The binder covers a surface made of three parts: helices that present greasy side chains, neighboring strands with small and aromatic residues, and a loop rich in positive charge. The target is an acyl-CoA thioesterase from Alphaproteobacteria, a member of a class of enzymes that split acyl-CoA into a fatty acid and coenzyme A. The binder is a nanobody, numbered here sequentially along its chain.

Target sequence: MPADANPAGDIFGGWLMAHMDMAAGIVAARHCKGRAATVAVEAMKFLQPVRVGDEVSVYADLVQTGRTSMTIDVEAWRRDRTGDERSRVTQARFIFVALDAERRSRVIPRSESEDASNQSQ

Starting binder sequence: EVQLVESGGGVVQPGGSLRLSCAASGSIDFIYGSAWYRQAPGKQRELVALIGSTGSAGSADSVKGRFTISRVNAKDTVYLQMNSLRPEDTALYYCYMFAYAGGDNDDYWGQGTLVTVSS

Predicted structure:
Amino acid sequence: MPADANPAGDIFGGWLMAHMDMAAGIVAARHCKGRAATVAVEAMKFLQPVRVGDEVSVYADLVQTGRTSMTIDVEAWRRDRTGDERSRVTQARFIFVALDAERRSRVIPRSESEDASNQSQ
Amino acid sequence: EVQLVESGGGVVQPGGSLRLSCAASGSIDFIYGSAWYRQAPGKQRELVALIGSTGSAGSADSVKGRFTISRVNAKDTVYLQMNSLRPEDTALYYCYMFAYAGGDNDDYWGQGTLVTVSS
């Protein structure tokens, strides 16, 4: 588990990483309808710098669900002040695990539509 | 019921420092992320610092190098260390958390603590 300590500096994209981390966590929490924790951050790529005045947008997308795990792809994009160009600045893959009250992994509840579809097939 | 309570605001001279604290008035099971926002008179609320569940943290460009967010999970407490304060930092500062508490994931906001930077 990641430490509770505040990581040093913005040189390594701490501001942006914090935004991406929070976005991924919200997606995971909503999907599993309960407690979730990050177990890994993979495929981190720092593609381009973000400059003063840039608008930054963060996109998180649930791309795979296991029995207790969720894989969330996160991208960050910049748009300059003039609005003429967008480019991807960072991407990463976050892995979350759904947890119970004792901090042990728990099975993620299926949706009603997923249950009905599975049963009919 | 969880409520966030900010403290540590006050009047300080330019160049001074303050440490804001945000404590929960109940049990928080897990904090996905925490942040500090501020709102100056006549301006929109703006994000100044945030910290995620992995401990990744950062500050907005306007306060970069001067403000640092940190968290102590054992106390469900989030801090904002503010150094080299300027008059333009005068604002009402709000604590925010997205957290699992009481069986639900939810947003939590504090009432705000006033910071005034004047000579």
């Amino acid at each position: 588990m990641p430490a509770d300590a505040n990581p040093a500096g913005d040189i390594f994209g701490g501001w942006l990483m914090a935004h991406m981390d929070m976005a991924a966590g919200i997606v995971a929490a909503r999907h599993c309808k309960g407690r979730a924790a990050t177990v890994a951050v993979e495929a981190m790529k720092f593609l381009q710098p973000v400059r003063v005045g840039d608008e930054v947008s963060v996109y998180a997308d649930l791309v795979q669900t296991g029995r207790t795990s969720m894989t969330i792809d996160v991208e960050a994009w910049r748009r300059d002040r003039t609005g003429d160009e967008r480019s991807r600045v960072t991407q990463a893959r976050f892995i979350f695990v759904a947890l119970d009250a004792e901090r042990r992994s728990r099975v993620i509840p299926r949706s009603e539509s997923e249950d009905a579809s599975n049963q009919s097939q | 019921e969880v409520q966030l309570v900010e403290s540590g605001g006050g009047v300080v001279q330019p160049g001074g420092s303050l440490r804001l604290s945000c404590a929960a008035s109940g049990s928080i099971d897990f904090i996905y992320g925490s942040a500090w926002y501020r709102q100056a008179p006549g301006k929109q609320r703006e994000l100044v610092a945030l910290i995620g569940s992995t401990g990744s943290a950062g500050s907005a460009d306007s306060v970069k190098g001067r403000f640092t967010i940190s968290r102590v999970n054992a106390k469900d407490t989030v801090y904002l260390q503010m150094n080299s304060l300027r008059p333009e930092d005068t604002a009402l500062y709000y604590c925010y958390m997205f957290a699992y508490a009481g069986g639900d994931n939810d947003d939590y906001w504090g009432q705000g603590t006033l910071v005034t930077v004047s000579s």

Every structure and binding effect described here was computed, not measured; plausible as they are, they remain predictions.

In the starting model, the binder's Leu50 (CDR2) sat among target Trp15, Ala18, His19 and Met22. Binder Ser53 and Thr54 bonded to target Asp21, CDR1 lay near Arg35 and Ala36, and Phe98 and Asn105 of CDR3 met the helix around Ala29. Each design below was compared with the best design so far.

## F30G/F98Y

With F30G/F98Y, the binder's engagement with the target likely intensified, and both mutations were carried forward. In CDR1, Phe30 had rested on target Ala37; Gly30 made only slight contact near Arg35. In CDR3, Tyr98 kept Phe98's packing against Ile26 and Ala29 and added a hydrogen bond to Arg30. A plausible reason is that tyrosine keeps the aromatic ring while its hydroxyl gives the polar arginine a partner, though the two mutations were not separated.

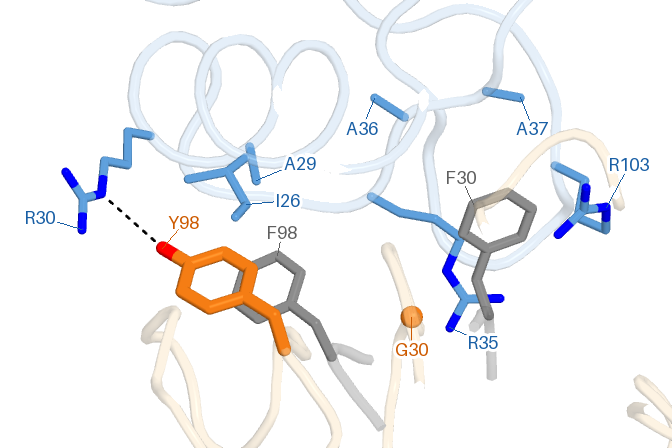
F30G and F98Y near target Ile26, Ala29, Arg30 and Ala37, with the old side chains in gray, the new ones in orange and the target's residues in blue. Throughout, dashed lines are the polar contacts of just the one model drawn; the description keeps to bonds found in a majority of the models.

## Y32H/S53N

Probably, Y32H/S53N left the binder holding the target more tightly, and it became the best design so far. In CDR1, His32 still packed against target Ala29, Arg35 and Ala36, and its side chain bonded to the backbone of both Gly34 and Ala36. In CDR2, Asn53 kept its backbone bond to Asp21 but exchanged its side-chain bond there for bonds to Thr38 and to the backbone of Ala36 and Thr38. It also touched Phe96. The added polar contacts may have helped, without showing which mutation mattered more.

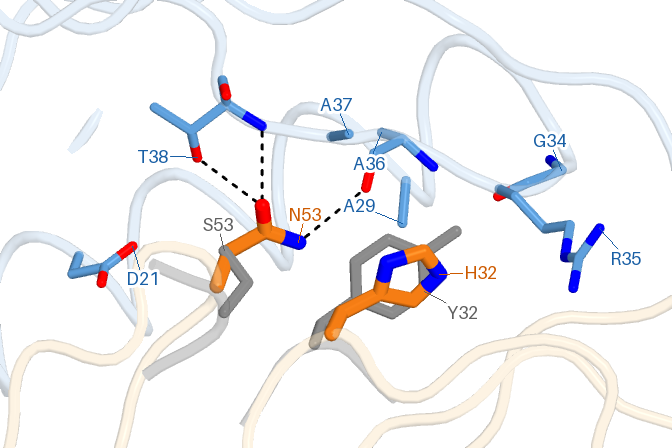
Y32H and S53N beside target Asp21, Gly34, Arg35, Ala36 and Thr38.

## L50N/Y98S

Regarding the target, the L50N/Y98S variant was predicted to be a far worse binder than the best design so far, which stayed in place. Leu50 had been surrounded by target Trp15, Ala18, His19 and Met22, while Tyr98 had packed on Ile26 and Arg30. The variant was not placed reliably, so its new contacts cannot be read. Both mutations replaced a large side chain with a smaller, polar one, which probably suited these largely greasy surroundings poorly.

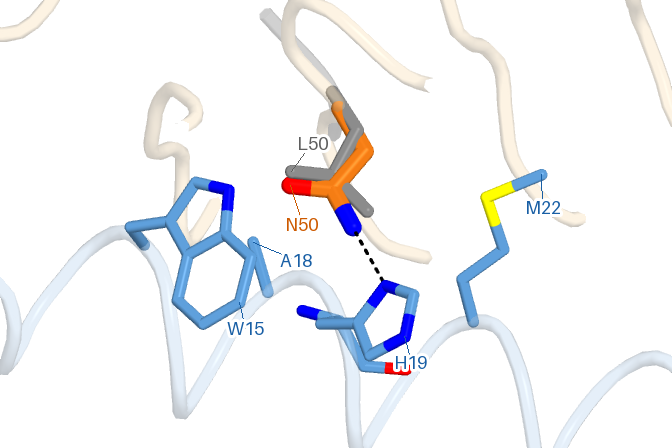
L50N facing target Trp15, Ala18, His19 and Met22.

## G55N/Y96N

Swap in G55N/Y96N and the binder was expected to end up far weaker; neither mutation was kept. Gly55, in CDR2, had made only light contact with target Asp21, and Tyr96, in CDR3, had packed on Met22. No trustworthy arrangement emerged for the variant. Losing the aromatic ring beside Met22 may have contributed, but the contacts cannot divide the blame between the two positions.

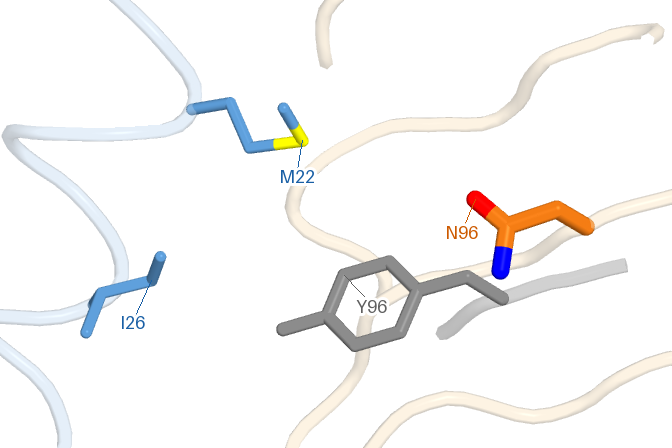
Y96N near target Met22 and Ile26.

## N53L/T54S

The predicted verdict on N53L/T54S was improved binding, and both mutations were carried forward. Leu53 gave up the side-chain hydrogen bonds of Asn53 but kept the backbone bond to target Asp21, and packed on Gly25, Ala36 and Phe96. Ser54 held Asp21 through both backbone and side chain, and its side chain also bonded to Thr38. Nearby, binder Gly55 and Ser56 gained bonds to Asp21, while Tyr100 lost its packing on Arg35. Leucine's greasy side chain probably suited Phe96 and its small neighbors.

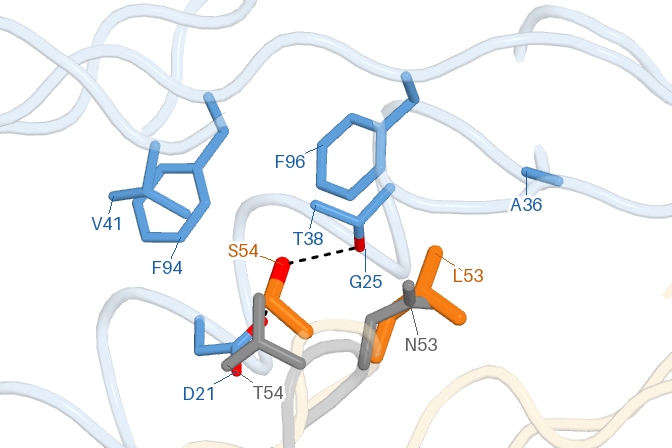
N53L and T54S around target Asp21, Gly25, Ala36, Thr38, Phe94 and Phe96.

## S54T/G58Y

The binding call on S54T/G58Y was far weaker than the best design so far, again as a prediction. Thr54 kept its bonds to target Asp21 and packed more widely, reaching Val41 and Phe96, but lost the bond to Thr38. Tyr58 packed on Gly14 and Trp15, where Gly58 had made only light contact. Meanwhile, binder Leu47, Leu50 and Ala60 all lost their packing on Trp15. The bulky tyrosine probably disturbed that cluster; threonine had already been present at position 54 in earlier, better-ranked designs.

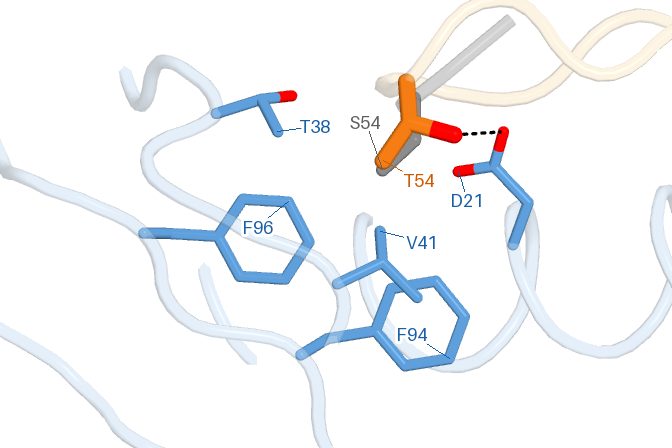
S54T near target Asp21, Thr38, Val41, Phe94 and Phe96.

## G33L/Y100T

With G33L/Y100T, engagement with the target likely faded badly, and the best design so far stood. Gly33, in CDR1, had only grazed target Met22, while Tyr100, in CDR3, had packed on Gly34. The model gave no dependable position for the variant, so the contacts do not explain the loss. One possibility is that leucine was too large for the space glycine had occupied.

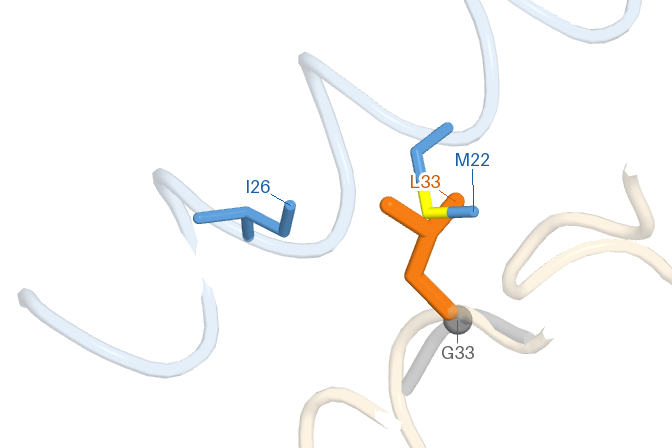
G33L laid onto the earlier design's pose, near target Met22 and Ile26.

## I51L/S59D

Probably, I51L/S59D left the binder holding the target about as tightly as before, and the best design so far was retained. Both positions are in CDR2. Residue 51 lightly touched target Met22 and residue 59 lightly touched Trp15, before and after the change. With so little contact at either site, a small effect is unsurprising.

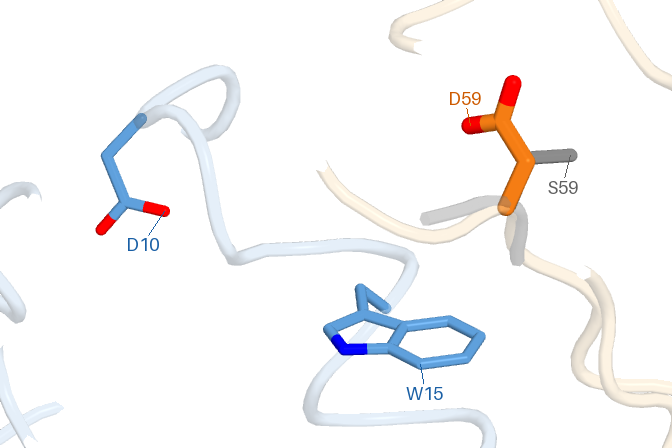
S59D near target Asp10 and Trp15.

## G30W/L50Y

Regarding the target, the G30W/L50Y variant was predicted to be a far worse binder than the best design so far, and was dropped. Gly30 had brushed Arg35, whereas Leu50 had packed closely on Trp15, Ala18, His19 and Met22. No reliable view of the new contacts was available. Tyrosine is larger than leucine and carries a polar hydroxyl, so it may have fitted this site badly, but tryptophan at position 30 could also have contributed.

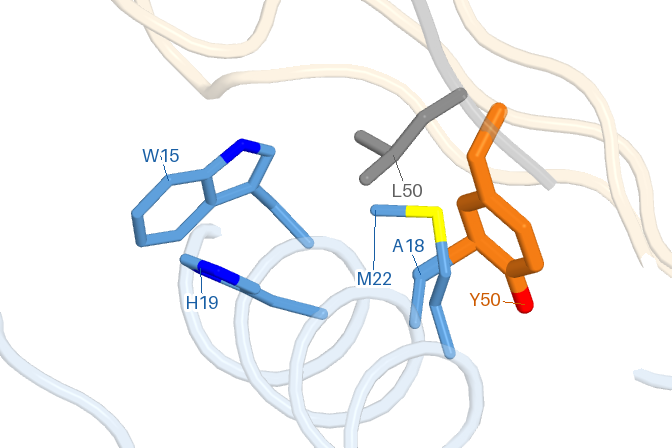
L50Y facing target Trp15, Ala18, His19 and Met22.

## G30R/S59L

Swap in G30R/S59L and the binder was expected to perform about like the best design so far, which was kept. Arg30 packed on target Arg35 and Ala36 and bonded to the backbone of Ala36. Binder Asp29 exchanged its backbone bond to Arg35 for a salt bridge with the same residue. Leu59 still only grazed Trp15. Arg30 also lay close to target Arg103, and that like charge may have offset the new contacts.

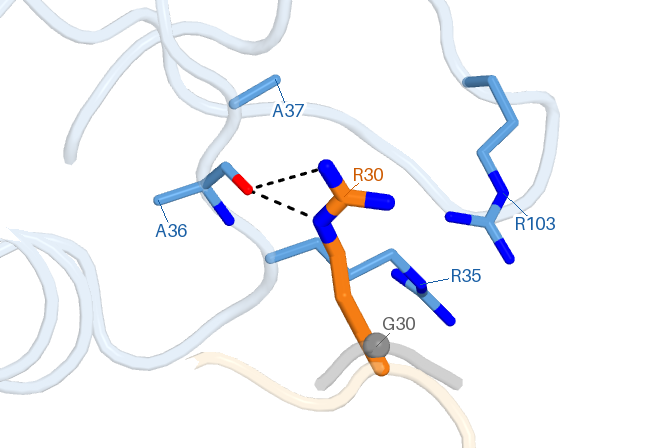
G30R near target Arg35, Ala36, Ala37 and Arg103.

## A57S/N105M

The predicted verdict on A57S/N105M was greatly reduced binding, so neither mutation was kept. Ser57 made the same light contacts with target Gly14 and Ala18 as Ala57 had. In CDR3, Asn105 had bonded to the backbone of Ala29 and Gly34; Met105 still packed on Ala29 but lost both bonds. Binder His32 also shifted its contacts, no longer packing on Arg35 or Ala36. Methionine's side chain cannot replace asparagine's hydrogen bonds, a likely part of the loss.

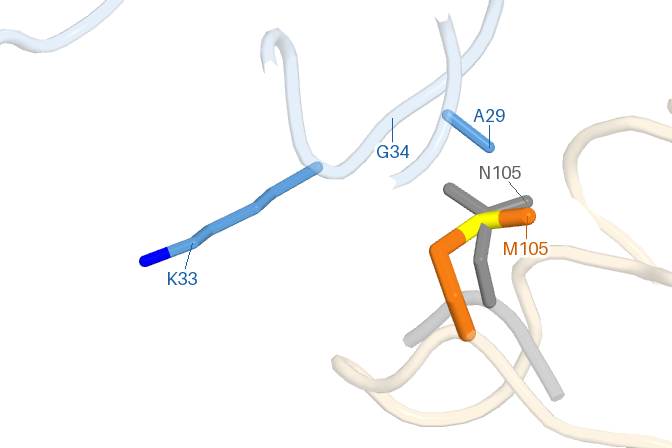
N105M beside target Ala29, Lys33 and Gly34.

## G33E/L50I

The binding call on G33E/L50I was far weaker than the best design so far, by prediction. Gly33 had made slight contact with target Met22, and Leu50 had filled the space between Trp15, Ala18, His19 and Met22. The variant's placement was too uncertain to show what replaced these contacts. A charged glutamate near Met22 was probably unfavorable, though isoleucine's different shape at position 50 may have mattered too.

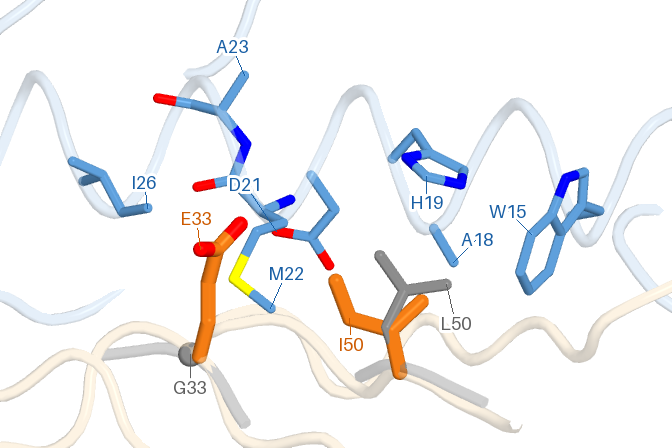
G33E and L50I laid onto the earlier design's pose, near target Trp15, Ala18, His19, Met22 and Ile26.

## G33V/Y100L

With G33V/Y100L, the binder's hold on the target likely faded badly, leaving the best design so far unchanged. Valine replaced the glycine beside Met22, and leucine replaced the tyrosine that had packed on Gly34. Again, no confident arrangement was available to explain the result. Added bulk at position 33 is one possible cause, and the loss of the aromatic ring at position 100 is another.

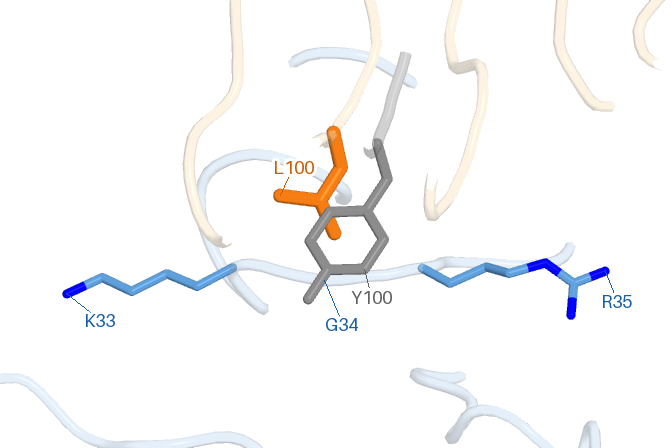
Y100L laid onto the earlier design's pose, near target Lys33, Gly34 and Arg35.

## A35Y/Y98P

Probably, A35Y/Y98P left the binder holding the target far less tightly, and it was not adopted. Tyr35, in CDR1, gained packing on target Met22. Pro98 still met Ile26 but lost Tyr98's contacts with Ala29 and Arg30, including the hydrogen bond to Arg30. Elsewhere, binder Ser54 lost its bond to Thr38 and Asn105 its bond to the backbone of Ala29. Proline offers neither an aromatic ring nor a hydroxyl, which probably contributed.

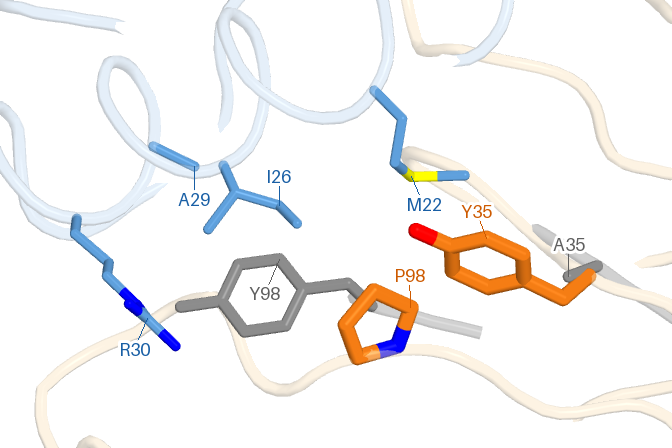
A35Y and Y98P near target Met22, Ile26, Ala29 and Arg30.

## L53F/Y100D

Regarding the target, the L53F/Y100D variant was predicted to be a worse binder than the best design so far, which stayed in place. Phe53 packed on more of the target, including Met22, Ile26 and Ala29, but no longer on Ala36. Asp100 formed a salt bridge with Arg35 in place of Tyr100's packing on Gly34. Binder His32 lost its contacts with Ala29 and Ala36. Phenylalanine's extra bulk may have caused some of that disturbance, but the visible gains do not themselves explain the decline.

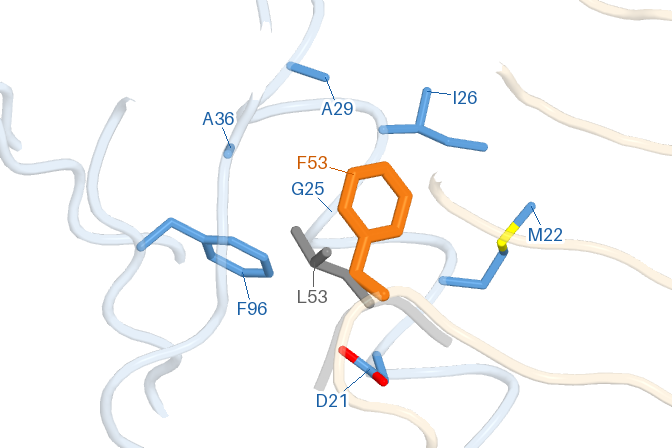
L53F near target Asp21, Met22, Gly25, Ile26, Ala29, Ala36 and Phe96.

## G30I/I51V

Swap in G30I/I51V and the binder was expected to bind about like the best design so far, which remained the reference. Ile30 packed on target Arg35, and Val51 touched Met22 as lightly as Ile51 had. Binder Asp29 gained salt bridges with Arg35 and Arg103, but Tyr98 lost its packing on Ala29 and Arg30. These gains and losses may have roughly canceled.

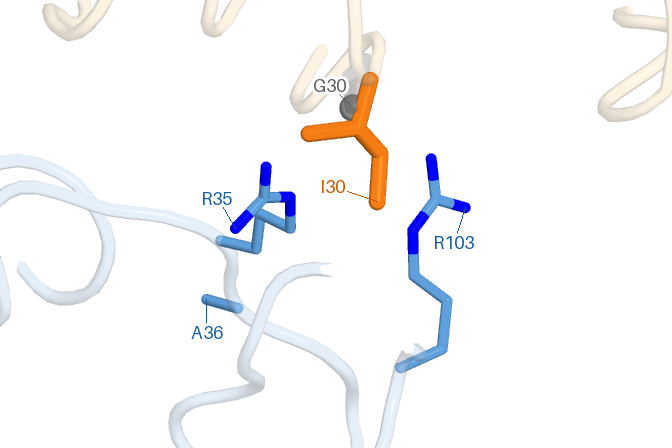
G30I near target Arg35, Ala36 and Arg103.

## L53D/Y96F

The predicted verdict on L53D/Y96F was greatly reduced binding, and neither mutation was kept. Asp53 formed side-chain bonds to Thr38 and its backbone, but lost Leu53's packing on Gly25 and Ala36. Phe96 had no steady contact with the target, where Tyr96 had lightly touched Ile26. Binder Ser54 also lost its bond to Thr38, and Gly55 its bond to Asp21. A charged side chain was probably a poor substitute for leucine in this mostly greasy spot.

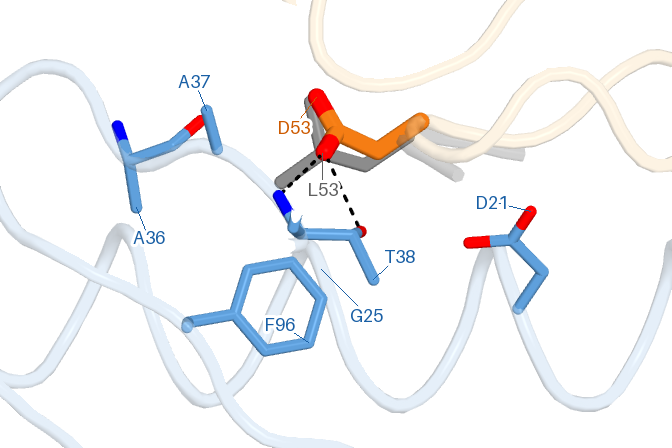
L53D near target Asp21, Gly25, Ala36, Thr38 and Phe96.

## G52N/G58R

The binding call on G52N/G58R was far weaker than the best design so far, again by prediction. Both glycines are in CDR2: Gly52 had lightly touched target Ala18, Asp21 and Met22, and Gly58 had done the same with Gly14, Trp15 and Ala18. The variant could not be positioned with confidence. Adding larger side chains at two close-fitting points probably caused crowding, but neither mutation was tested alone.

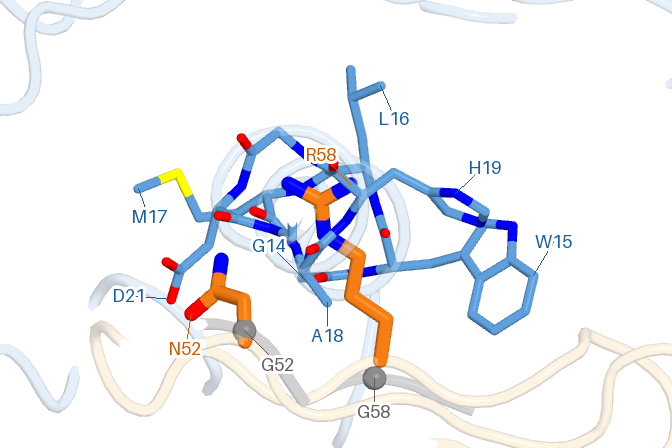
G52N and G58R laid onto the earlier design's pose, near target Gly14, Trp15, Ala18, Asp21 and Met22.

## G33Q/G58N

With G33Q/G58N, engagement with the target likely faded badly, and the best design so far was unchanged. Gln33 replaced the glycine near Met22, and Asn58 replaced the one near Gly14, Trp15 and Ala18. No dependable set of new contacts was available. Both mutations added size and polarity where glycine had fitted, a plausible reason for the loss.

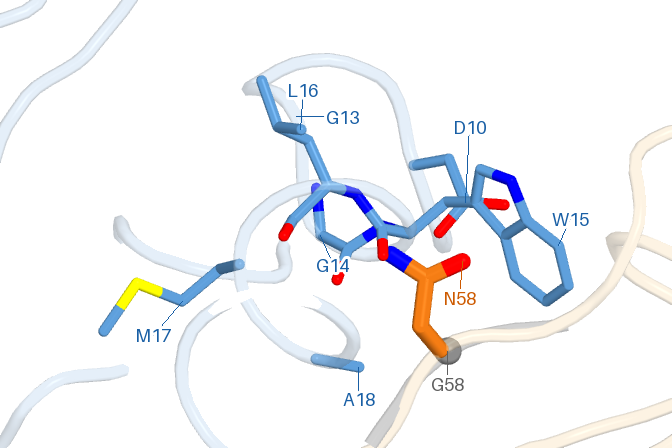
G58N laid onto the earlier design's pose, near target Gly14, Trp15 and Ala18.

## The overall best

The overall best was the design reached with N53L/T54S. It differed from the start by F30G, Y32H, S53L, T54S and F98Y, and was predicted to bind far better.

Final binder sequence: EVQLVESGGGVVQPGGSLRLSCAASGSIDGIHGSAWYRQAPGKQRELVALIGLSGSAGSADSVKGRFTISRVNAKDTVYLQMNSLRPEDTALYYCYMYAYAGGDNDDYWGQGTLVTVSS

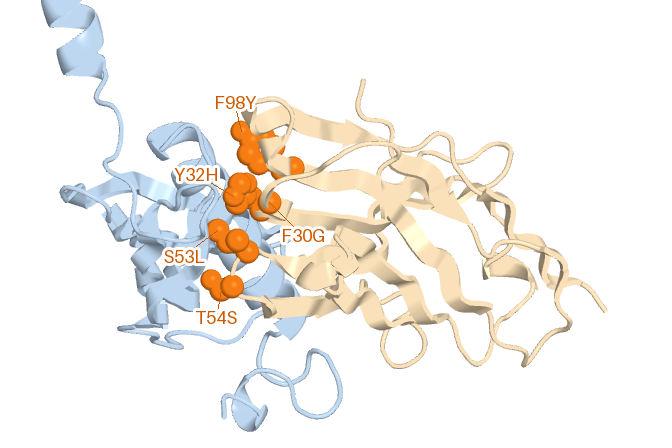
The whole final complex, with the target in pale blue, the binder in pale orange and the side chains that differ from the start shown as orange spheres.

## What this target wants from a binder

The predictions favor a greasy CDR2 anchored by polar contacts. Leu50 belongs among target Trp15, Ala18, His19 and Met22; asparagine, tyrosine and isoleucine all appeared in much weaker designs. At position 53, leucine is favored beside Gly25, Ala36 and Phe96, over both bulkier phenylalanine and charged aspartate. Next to it, Ser54, Gly55 and Ser56 gather around Asp21.

In CDR3, the predictions favor Tyr98, whose ring meets Ile26 and Ala29 and whose hydroxyl suits Arg30. They also favor keeping Asn105 for its bonds to the backbone of Ala29 and Gly34, and an aromatic residue at position 100 near Gly34. In CDR1, His32 suits the stretch from Ala29 to Ala36.

Glycine is the safer choice at positions 33 and 58, since every replacement there came with a large predicted loss. Positions 51 and 59 tolerated modest changes, and position 30 accepted arginine or isoleucine without clear benefit. What to avoid is added bulk at the tight glycines, and polar or charged side chains in the greasy CDR2 contacts. Because mutations always came in pairs, these lessons about single positions remain inferences.